# Designing a nanobody against a Bdellovibrio KH domain protein

The target is a KH domain-containing protein from Bdellovibrio, and the sequence used may cover just one domain. Its binding site combines helices, a short stretch of strand and neighbouring loops.

Target sequence: MSEQEKLDARETGKKILHSILHEMLDHAEKVCVEYSVGDRTTVYKVNCHPQSLGQLIGSKGKNIGGIRAVISAMMARKGIRAIIEIPYVAHNNTRMEFSE

Starting nanobody (VHH): QVQLQESGGGLVQAGGSLRLSCTYSGQTDDIALLGWFRQAPGKERETVATIFTGDGHTQYADAVKGRFTISRDNAKDTVYLEMNSLKPEDTAVYYCASFAGESGRGLRWNWGQGTQVTVSS

Modelled complex:
């Protein structure tokens, strides 16, 4: 697969991932998807509004786990290993928790 | 509600290794993510490493990649942080935390009390 075909596939993955999250999450205007190309792995980085983090992850992690599985399968058909990270899981989001 | 208790912190020389442990209990069936976080004096609390309970996926802060490893022992309700090649900038209070995506008690982070790690040169 040419480098151009790989770039096109990564951009398609970014668009699909963004579209799923935009439809799934409250505060959709805060959804941001970027990616970086590492050694043999494409890393999609996802951010959302802190109040939407629960929706992104889902009960017992089912939502993020399902999204990872679909994106991984889709990208694998193009010969690309892809993973999804939520780089700011606890940064600003943990300031919304109850304190005792 | 989830209770978390860290252990294994201490004083270590640069280049050394340390293993942190965190035992969690309570309403643990709904935990979606477990993680280690740290706060150095004058800095904001930052993510160190996380593990998703559903698929076992792990994430690491760039500053610790290749040096730290998060792992989970489901039989013991314990999550670990193996810290190797420690540097003075790793000095911080390390917190264990859980995130429940959904539960009868609502969506929330639950935090341990923290354990001090001090890395001397």
């Amino acid at each position: 697969m040419s480098e151009q075909e790989k770039l096109d596939a990564r951009e398609t993955g970014k668009k699909i991932l963004h579209s799923i999250l935009h439809e799934m999450l409250d505060h959709a205007e805060k959804v941001c998807v970027e990616y970086s190309v590492g050694d043999r792995t494409t890393v999609y980085k996802v951010n959302c509004h802190p109040q939407s983090l629960g929706q992104l992850i889902g009960s017992k992690g089912k939502n993020i786990g399902g999204i990872r599985a679909v994106i991984s399968a889709m990208m694998a058909r193009k010969g690309i290993r892809a993973i999804i990270e939520i780089p700011y899981v606890a940064h600003n989001n943990t300031r919304m928790e109850f304190s005792e | 509600q989830v209770q978390l208790q860290e252990s294994g912190g201490g004083l270590v020389q640069a280049g050394g290794s340390l293993r942190l442990s965190c035992t969690y209990s309570g309403q643990t069936d709904d935990i979606a993510l477990l993680g280690w976080f740290r706060q150095a004096p004058g800095k904001e609390r930052e993510t160190v490493a996380t593990i998703f309970t559903g698929d076992g996926h792990t994430q690491y802060a760039d500053a610790v990649k290749g040096r730290f490893t998060i792992s989970r022992d489901n039989a013991k309700d314990t999550v670990y942080l193996e810290m190797n090649s420690l540097k003075p900038e790793d000095t911080a209070v390390y917190y264990c935390a859980s995130f429940a995506g959904e539960s009868g008690r609502g969506l929330r982070w639950n935090w341990g009390q923290g354990t001090q790690v001090t890395v001397s040169s």

All structures and binding effects here are model predictions, not experimental findings. Residues are numbered sequentially along each chain, not by an antibody scheme. Every swap is in the binder, and each mutant is made from and compared with the parent, the best design so far.

## 1. A32T and D55T

Would A32T with D55T leave binding unaffected?

No, predicted binding drops sharply. In the parent, A32 in CDR1 rests against target K60, and D55 in CDR2 forms a salt bridge with target R68. Threonine adds a branch at one position and removes the charge at the other. Either could matter, but the mutant cannot be placed reliably.

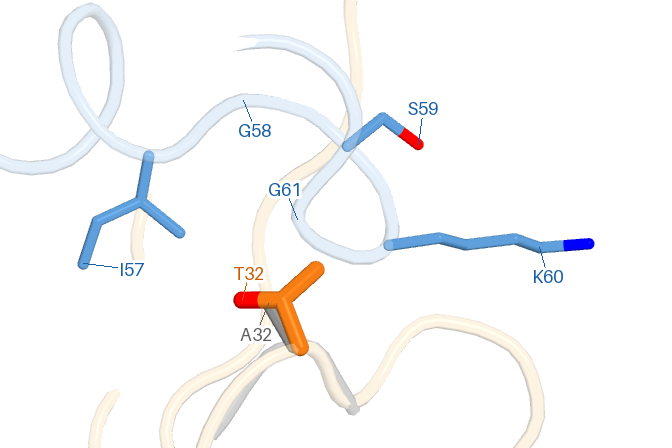
A32T overlaid on the parent's pose near target residues 57–61, with the old side chain gray, the new one orange and the target blue. Each close-up shows one of several predicted models, with close polar atoms joined by dashes; some don't hold up in repeat predictions, and the text doesn't count them.

## 2. D30Y, A32Y, F99W and G101N

Suppose we introduce D30Y, A32Y, F99W and G101N. What happens to binding?

It is predicted to decrease greatly. The parent's F99, in CDR3, lies on target L53, G54 and I57, while its other three positions sit near the target's 58–60 loop. Every swap adds bulk, so crowding is plausible, though no dependable pose emerges to confirm it.

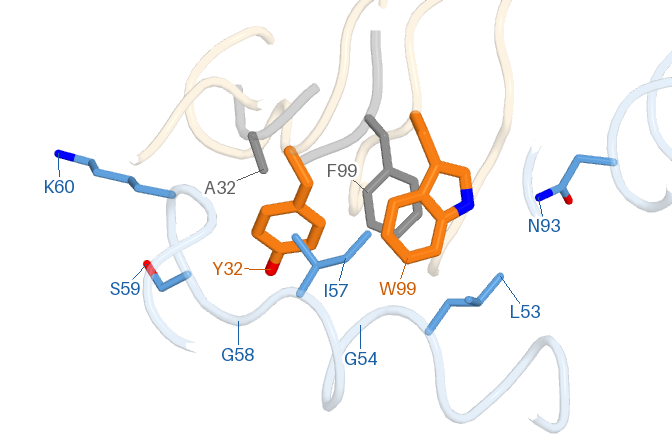
A32Y and F99W beside target L53, G54, I57 and K60.

## 3. H57F and R105K

Does the H57F, R105K mutant outperform the parent?

Yes, by a wide predicted margin. In CDR2, H57 lay against target R68 and hydrogen-bonded to the backbone of target I84. F57 gives up that bond but covers target R68, I83, I84 and E85, suggesting that this strand suits a nonpolar ring. Binder position 105 makes no lasting contact either way, though the swaps are not tested separately. Both carry forward.

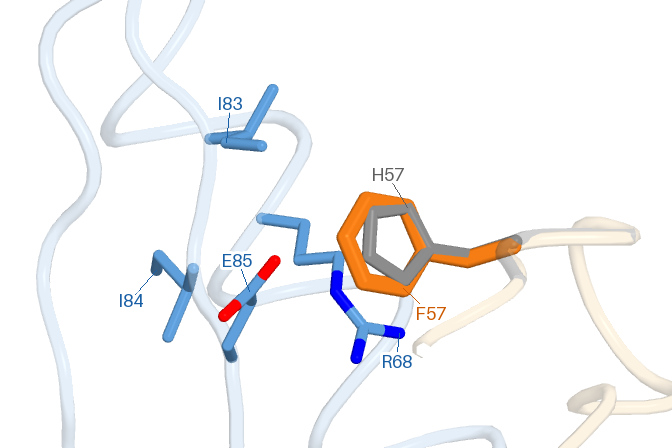
H57F against target R68, I83, I84 and E85.

## 4. G54Y, F57W and W109A

Is it true that G54Y, F57W and W109A would leave binding unchanged?

No, modelled binding falls steeply. Binder Y54 reaches target G61, K62 and G65, which glycine did not. However, W57 keeps only target R68 and I83, and A109 loses tryptophan's packing on target V89 and A90. The binder shifts, loosening the hold of its F52 and F99.

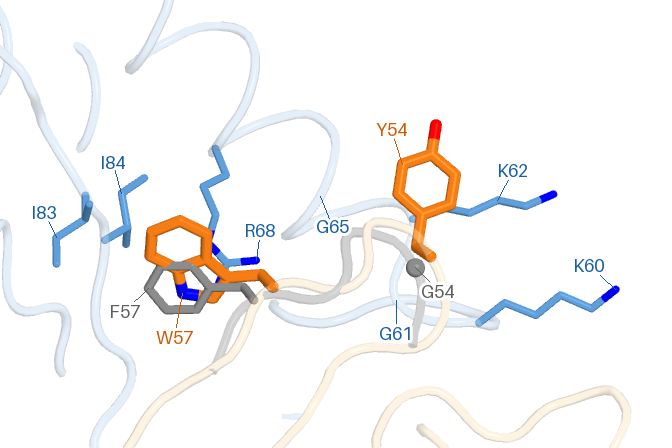
F57W and G54Y near target G61, K62, G65, R68 and I83.

## 5. G101Y, L107S and R108K

What happens to binding if CDR3 receives G101Y, L107S and R108K?

Predicted binding increases. Binder G101 had no stable contact, whereas Y101 lies across target G54, Q55 and G58. Glycines leave backbone exposed, a natural seat for a flat ring. Binder L107 had covered those same glycines, and the smaller S107 may make room. K108 merely brushes target E100. The three swaps join the parent.

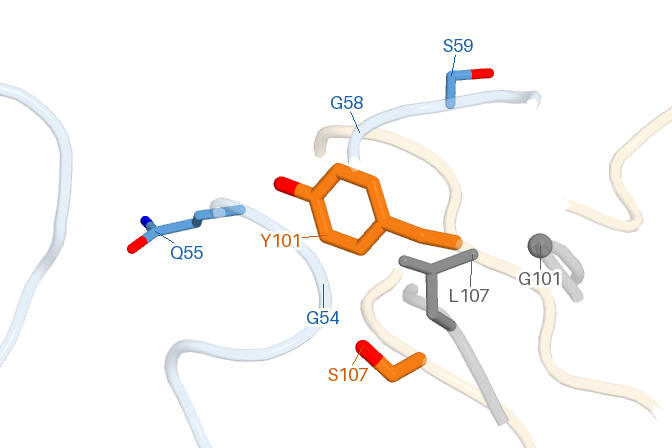
G101Y and L107S near target G54, Q55 and G58, with the old binder overlaid on the new pose.

## 6. F57H, Y101K and K108R

Does a mutant with F57H, Y101K and K108R beat the parent?

No, it is predicted to do far worse. H57 regains its bond to target I84 but gives up phenylalanine's broad strand coverage. K101 trades target Q55 for S59, and R108 makes no consistent contact. Losing both nonpolar ring surfaces may be the cost.

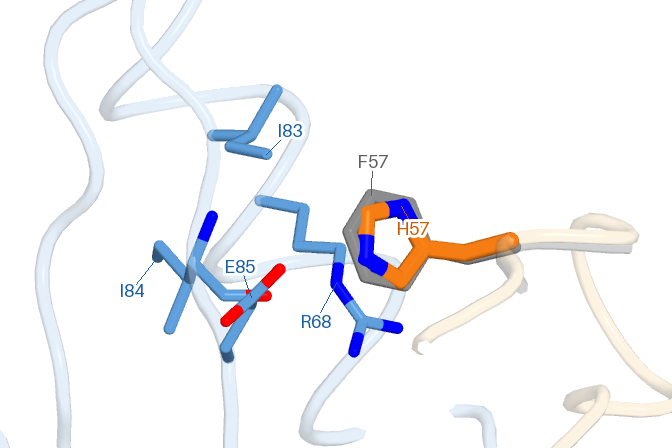
F57H beside target R68, I83, I84 and E85.

## 7. G54S and S107K

Would binding be indifferent to G54S and S107K?

No, computed binding drops heavily. The parent's G54 forms a backbone-to-backbone hydrogen bond with target K60, while S54 bonds to target G61 instead. K107, replacing a barely engaged serine, bonds to the backbone of target P50. Meanwhile binder F37 leaves target V89 and binder F52 leaves target I86, so the new bonds may come at the expense of packing.

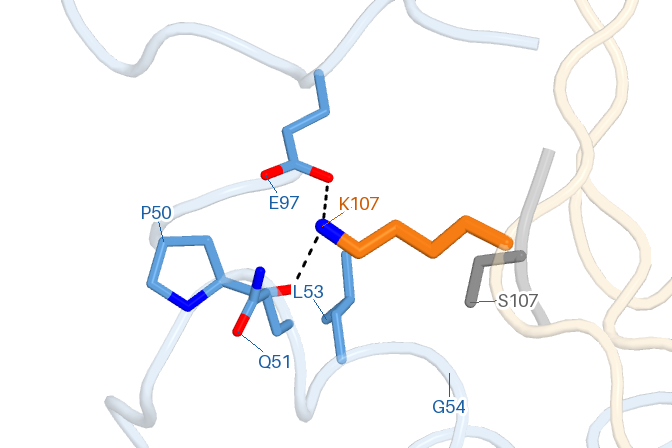
S107K near target P50, Q51, L53 and G54.

## 8. D30Q, T50S, T53I and A100S

Suppose D30Q, T50S, T53I and A100S go in together. How does binding respond?

It increases in the prediction. The longer Q30 hydrogen-bonds to target S59, which aspartate only grazed, and S50 gains a hydrogen bond to target Y88. Binder position 53 still skims target K60, and position 100 stays uninvolved. The new bonds plausibly outweigh binder Q59's lost packing on target I86. All four swaps are kept.

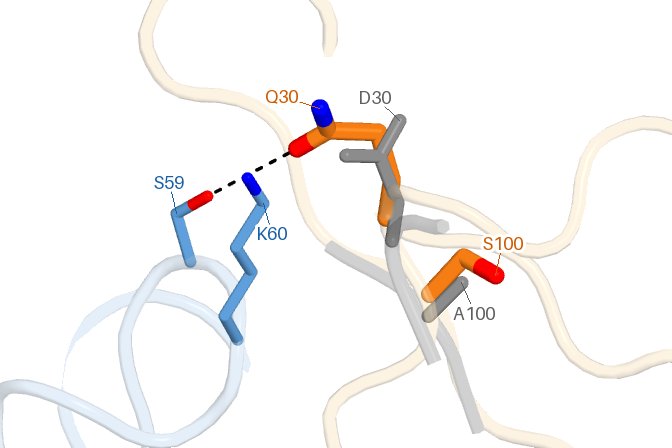
D30Q and A100S, shown with target S59 and K60.

## 9. D55N and F99I

Does the D55N, F99I mutant outperform the parent?

No, its predicted binding is far weaker. Asparagine resembles D55 in shape but lacks the charge that pairs with target R68. Isoleucine stays hydrophobic but lacks F99's flat face for target L53, G54 and I57. Without a trustworthy pose, both explanations remain tentative.

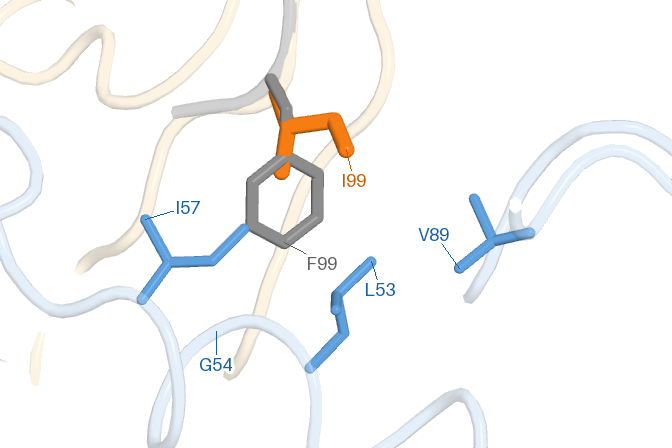
F99I near target L53, G54 and I57.

## 10. D29G, I31V and F52L

Is binding unaffected by D29G, I31V and F52L?

No, the model predicts a large drop. Binder positions 29 and 31 only graze target K60, before and after. F52 nestled among target I57, I64, R68 and I86, whereas L52 hardly reaches the first three and may underfill this hydrophobic patch. The binder moves, breaking D55's salt bridge and Q30's hydrogen bond.

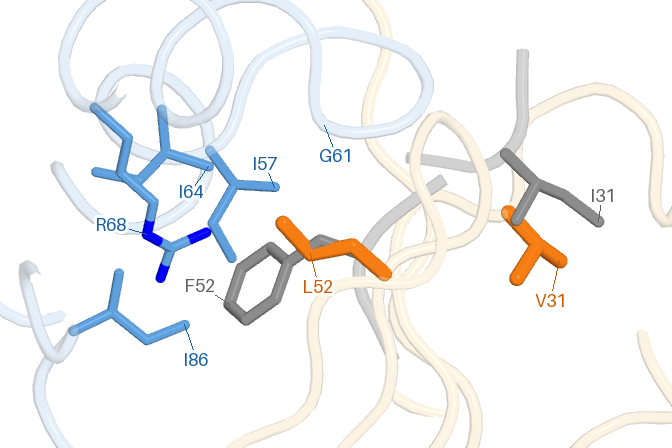
F52L and I31V with target I57, G61, I64, R68 and I86.

## 11. S50F, G54Q, Q59W and S107R

What happens to binding with S50F, G54Q, Q59W and S107R?

Predicted binding decreases sharply. In the parent, S50 bonds to target Y88, G54 to the backbone of target K60, and Q59 to the backbone of target I86, while S107 skims target G54. Larger side chains could disrupt these close polar contacts, but the mutant's placement is too uncertain to tell.

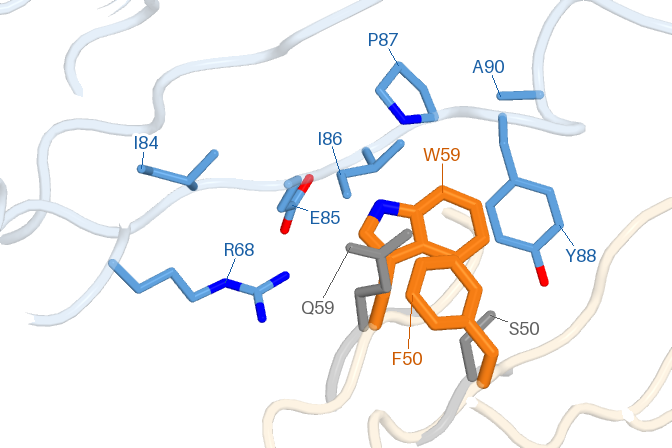
Q59W and S50F overlaid on the parent's pose near target E85, I86 and Y88.

## 12. I31F, L33E and F99L

Does the I31F, L33E, F99L mutant improve on the parent?

No, it falls far short in predicted binding. F31, like isoleucine, only brushes the target loop. E33 exchanges leucine's packing on target Y88 for a salt bridge with target R95. L99 loses target L53 and G54 and scarcely meets I57. The pose shifts, and its new bonds apparently cannot replace the lost packing.

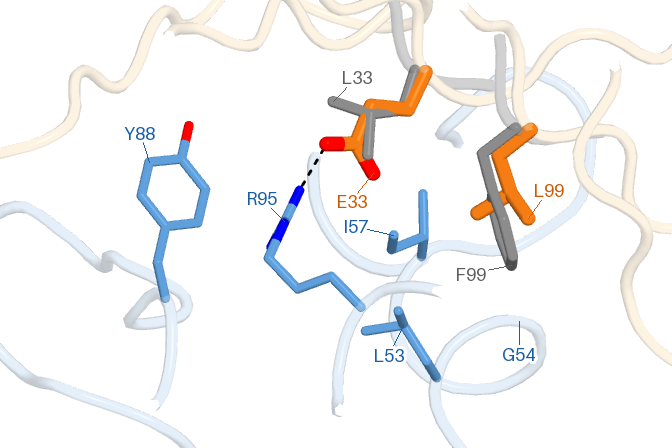
F99L and L33E with target L53, G54, I57, Y88 and R95.

## 13. I31V, A32L, D55E and Y101S

Would I31V, A32L, D55E and Y101S leave binding as it is?

No, modelled binding declines steeply. V31 loses a faint contact, and L32 meets target I57 instead of K60. E55 keeps aspartate's charge but not its salt bridge to target R68, and S101 gives up the ring's packing. The binder also repositions, pulling F52 off target I64 and R68.

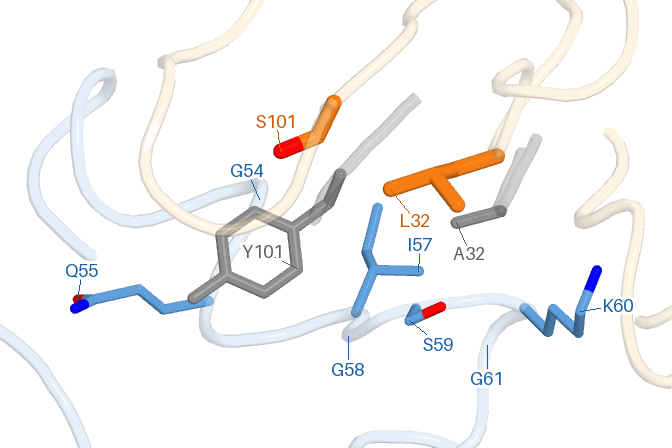
A32L and Y101S near target G54, Q55, I57, G58 and K60.

## 14. D29S, S50T, I53L and F57Y

If we introduce D29S, S50T, I53L and F57Y, what becomes of binding?

It is predicted to decrease. Binder positions 29 and 53 remain at the fringe of target K60. T50 loses serine's bond to target Y88, and Y57 retains target R68 and I83 but not I84 or E85. An extra methyl or hydroxyl may be enough to spoil either fit.

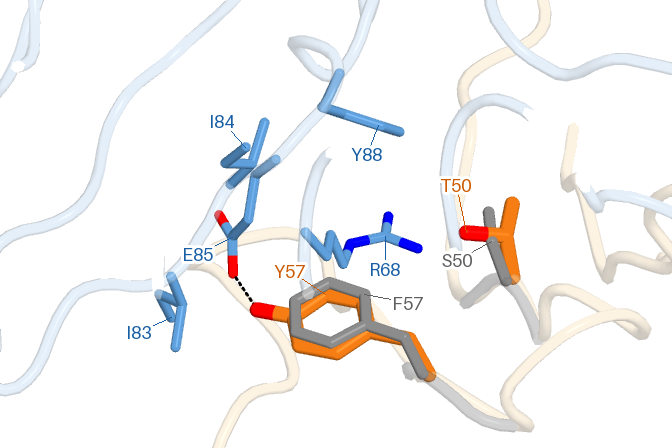
F57Y and S50T with target R68, I83, I84, E85 and Y88.

## 15. L33F and G54S

Does the L33F, G54S mutant outperform the parent?

No, it underperforms greatly in the model. F33 contacts target I57 in place of Y88. Binder S54 again lacks glycine's backbone bond to target K60, and binder F52 again loses target I86. The repetition suggests that this CDR2 turn needs glycine's small size or flexibility.

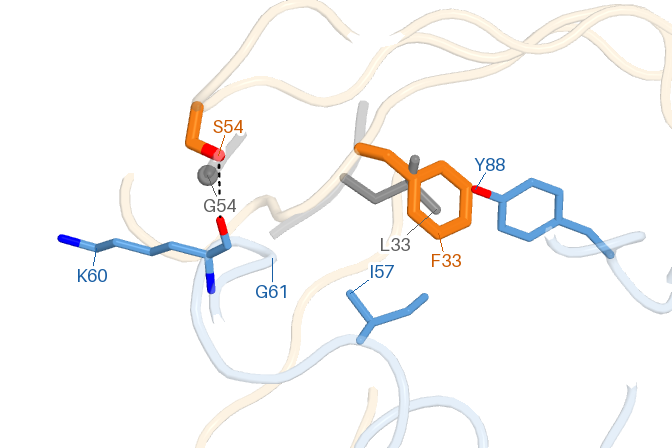
L33F and G54S near target I57, K60, G61 and Y88.

## 16. A32S, I53E, D55E and S107N

Is it true that A32S, I53E, D55E and S107N make no difference to binding?

No, predicted binding drops. S32 trades packing for bonds to the backbone of target G58 and K60, E53 settles closer against K60, and N107 bonds to the backbone of target P50, Q51 and G54. Yet E55 again misses target R68, perhaps because it is too long, and binder G54 loses its backbone bond.

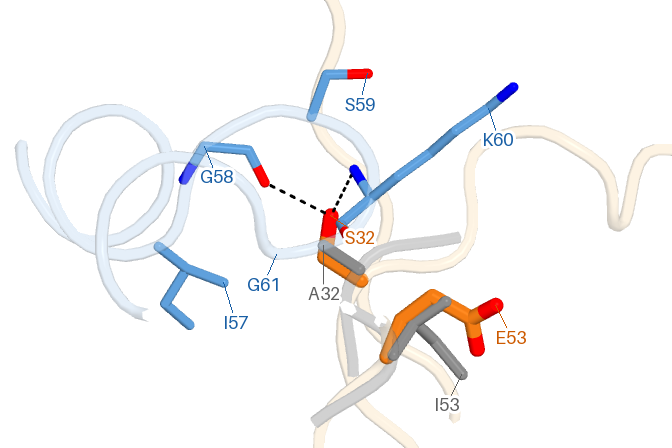
A32S and I53E beside target G58, S59 and K60.

## 17. Q30N, F99L and Y101W

What happens to binding on adding Q30N, F99L and Y101W?

Computed binding decreases greatly. N30 preserves the bond to target S59, and W101 extends tyrosine's footprint onto that residue. L99, however, holds only target L53, losing G54 and I57, while binder A32 leaves target K60 and binder F57 leaves target E85. Leucine again seems a poor substitute for the ring at 99.

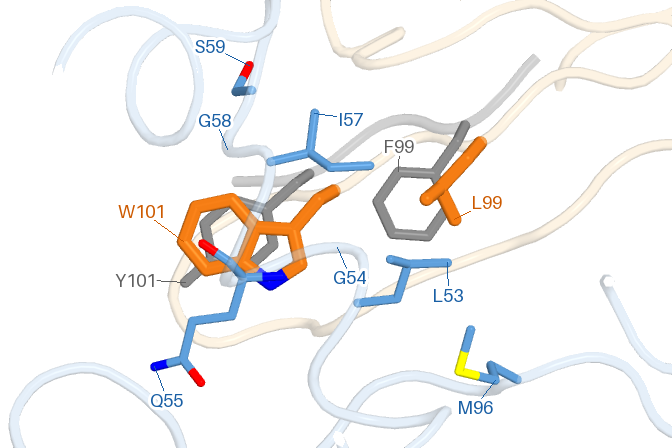
Y101W and F99L against target L53, G54, Q55, I57, G58 and S59.

## What this target wants from a binder

The best design is mutant 8, which carries D30Q, T50S, T53I, H57F, A100S, G101Y, R105K, L107S and R108K. Its predicted binding is far better than the start's, and its interface is modelled with confidence.

Final sequence: QVQLQESGGGLVQAGGSLRLSCTYSGQTDQIALLGWFRQAPGKERETVASIFIGDGFTQYADAVKGRFTISRDNAKDTVYLEMNSLKPEDTAVYYCASFSYESGKGSKWNWGQGTQVTVSS

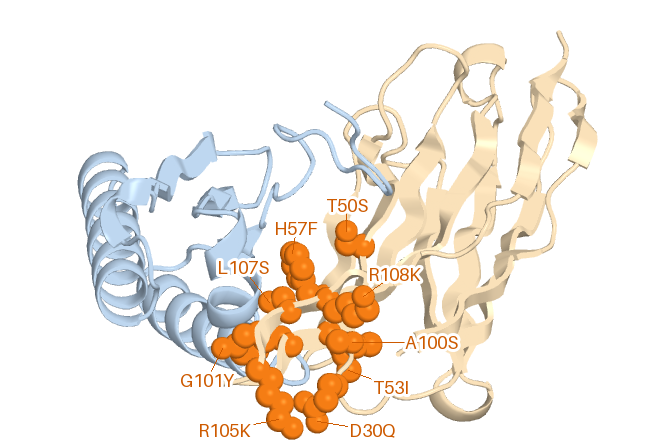
The final complex, with the target pale blue, the binder pale orange and side chains that differ from the start as orange spheres.

Because swaps always came in groups, individual preferences are inferences. The predictions favor aromatic rings at four binder positions: F52 among target I57, I64, R68 and I86; F57 along the target's 83–85 strand; F99 on target L53, G54 and I57; and Y101 over target G54, Q55 and G58. Binder L33, F37 and W109 add hydrophobic packing around target Y88.

They also favor well-placed polar contacts: binder D55 with target R68, Q30 with target S59, S50 with target Y88, and Q59 with the backbone of target I86. Beside target K60, the binder does best with small residues, A32 and G54.

The predictions argue against aliphatic replacements at binder 52 and 99, larger or more polar rings at 57, added bulk at 32, 50 and 54, and lengthening or neutralizing D55. They do not favor extra hydrogen bonds or salt bridges that come at the cost of these core contacts.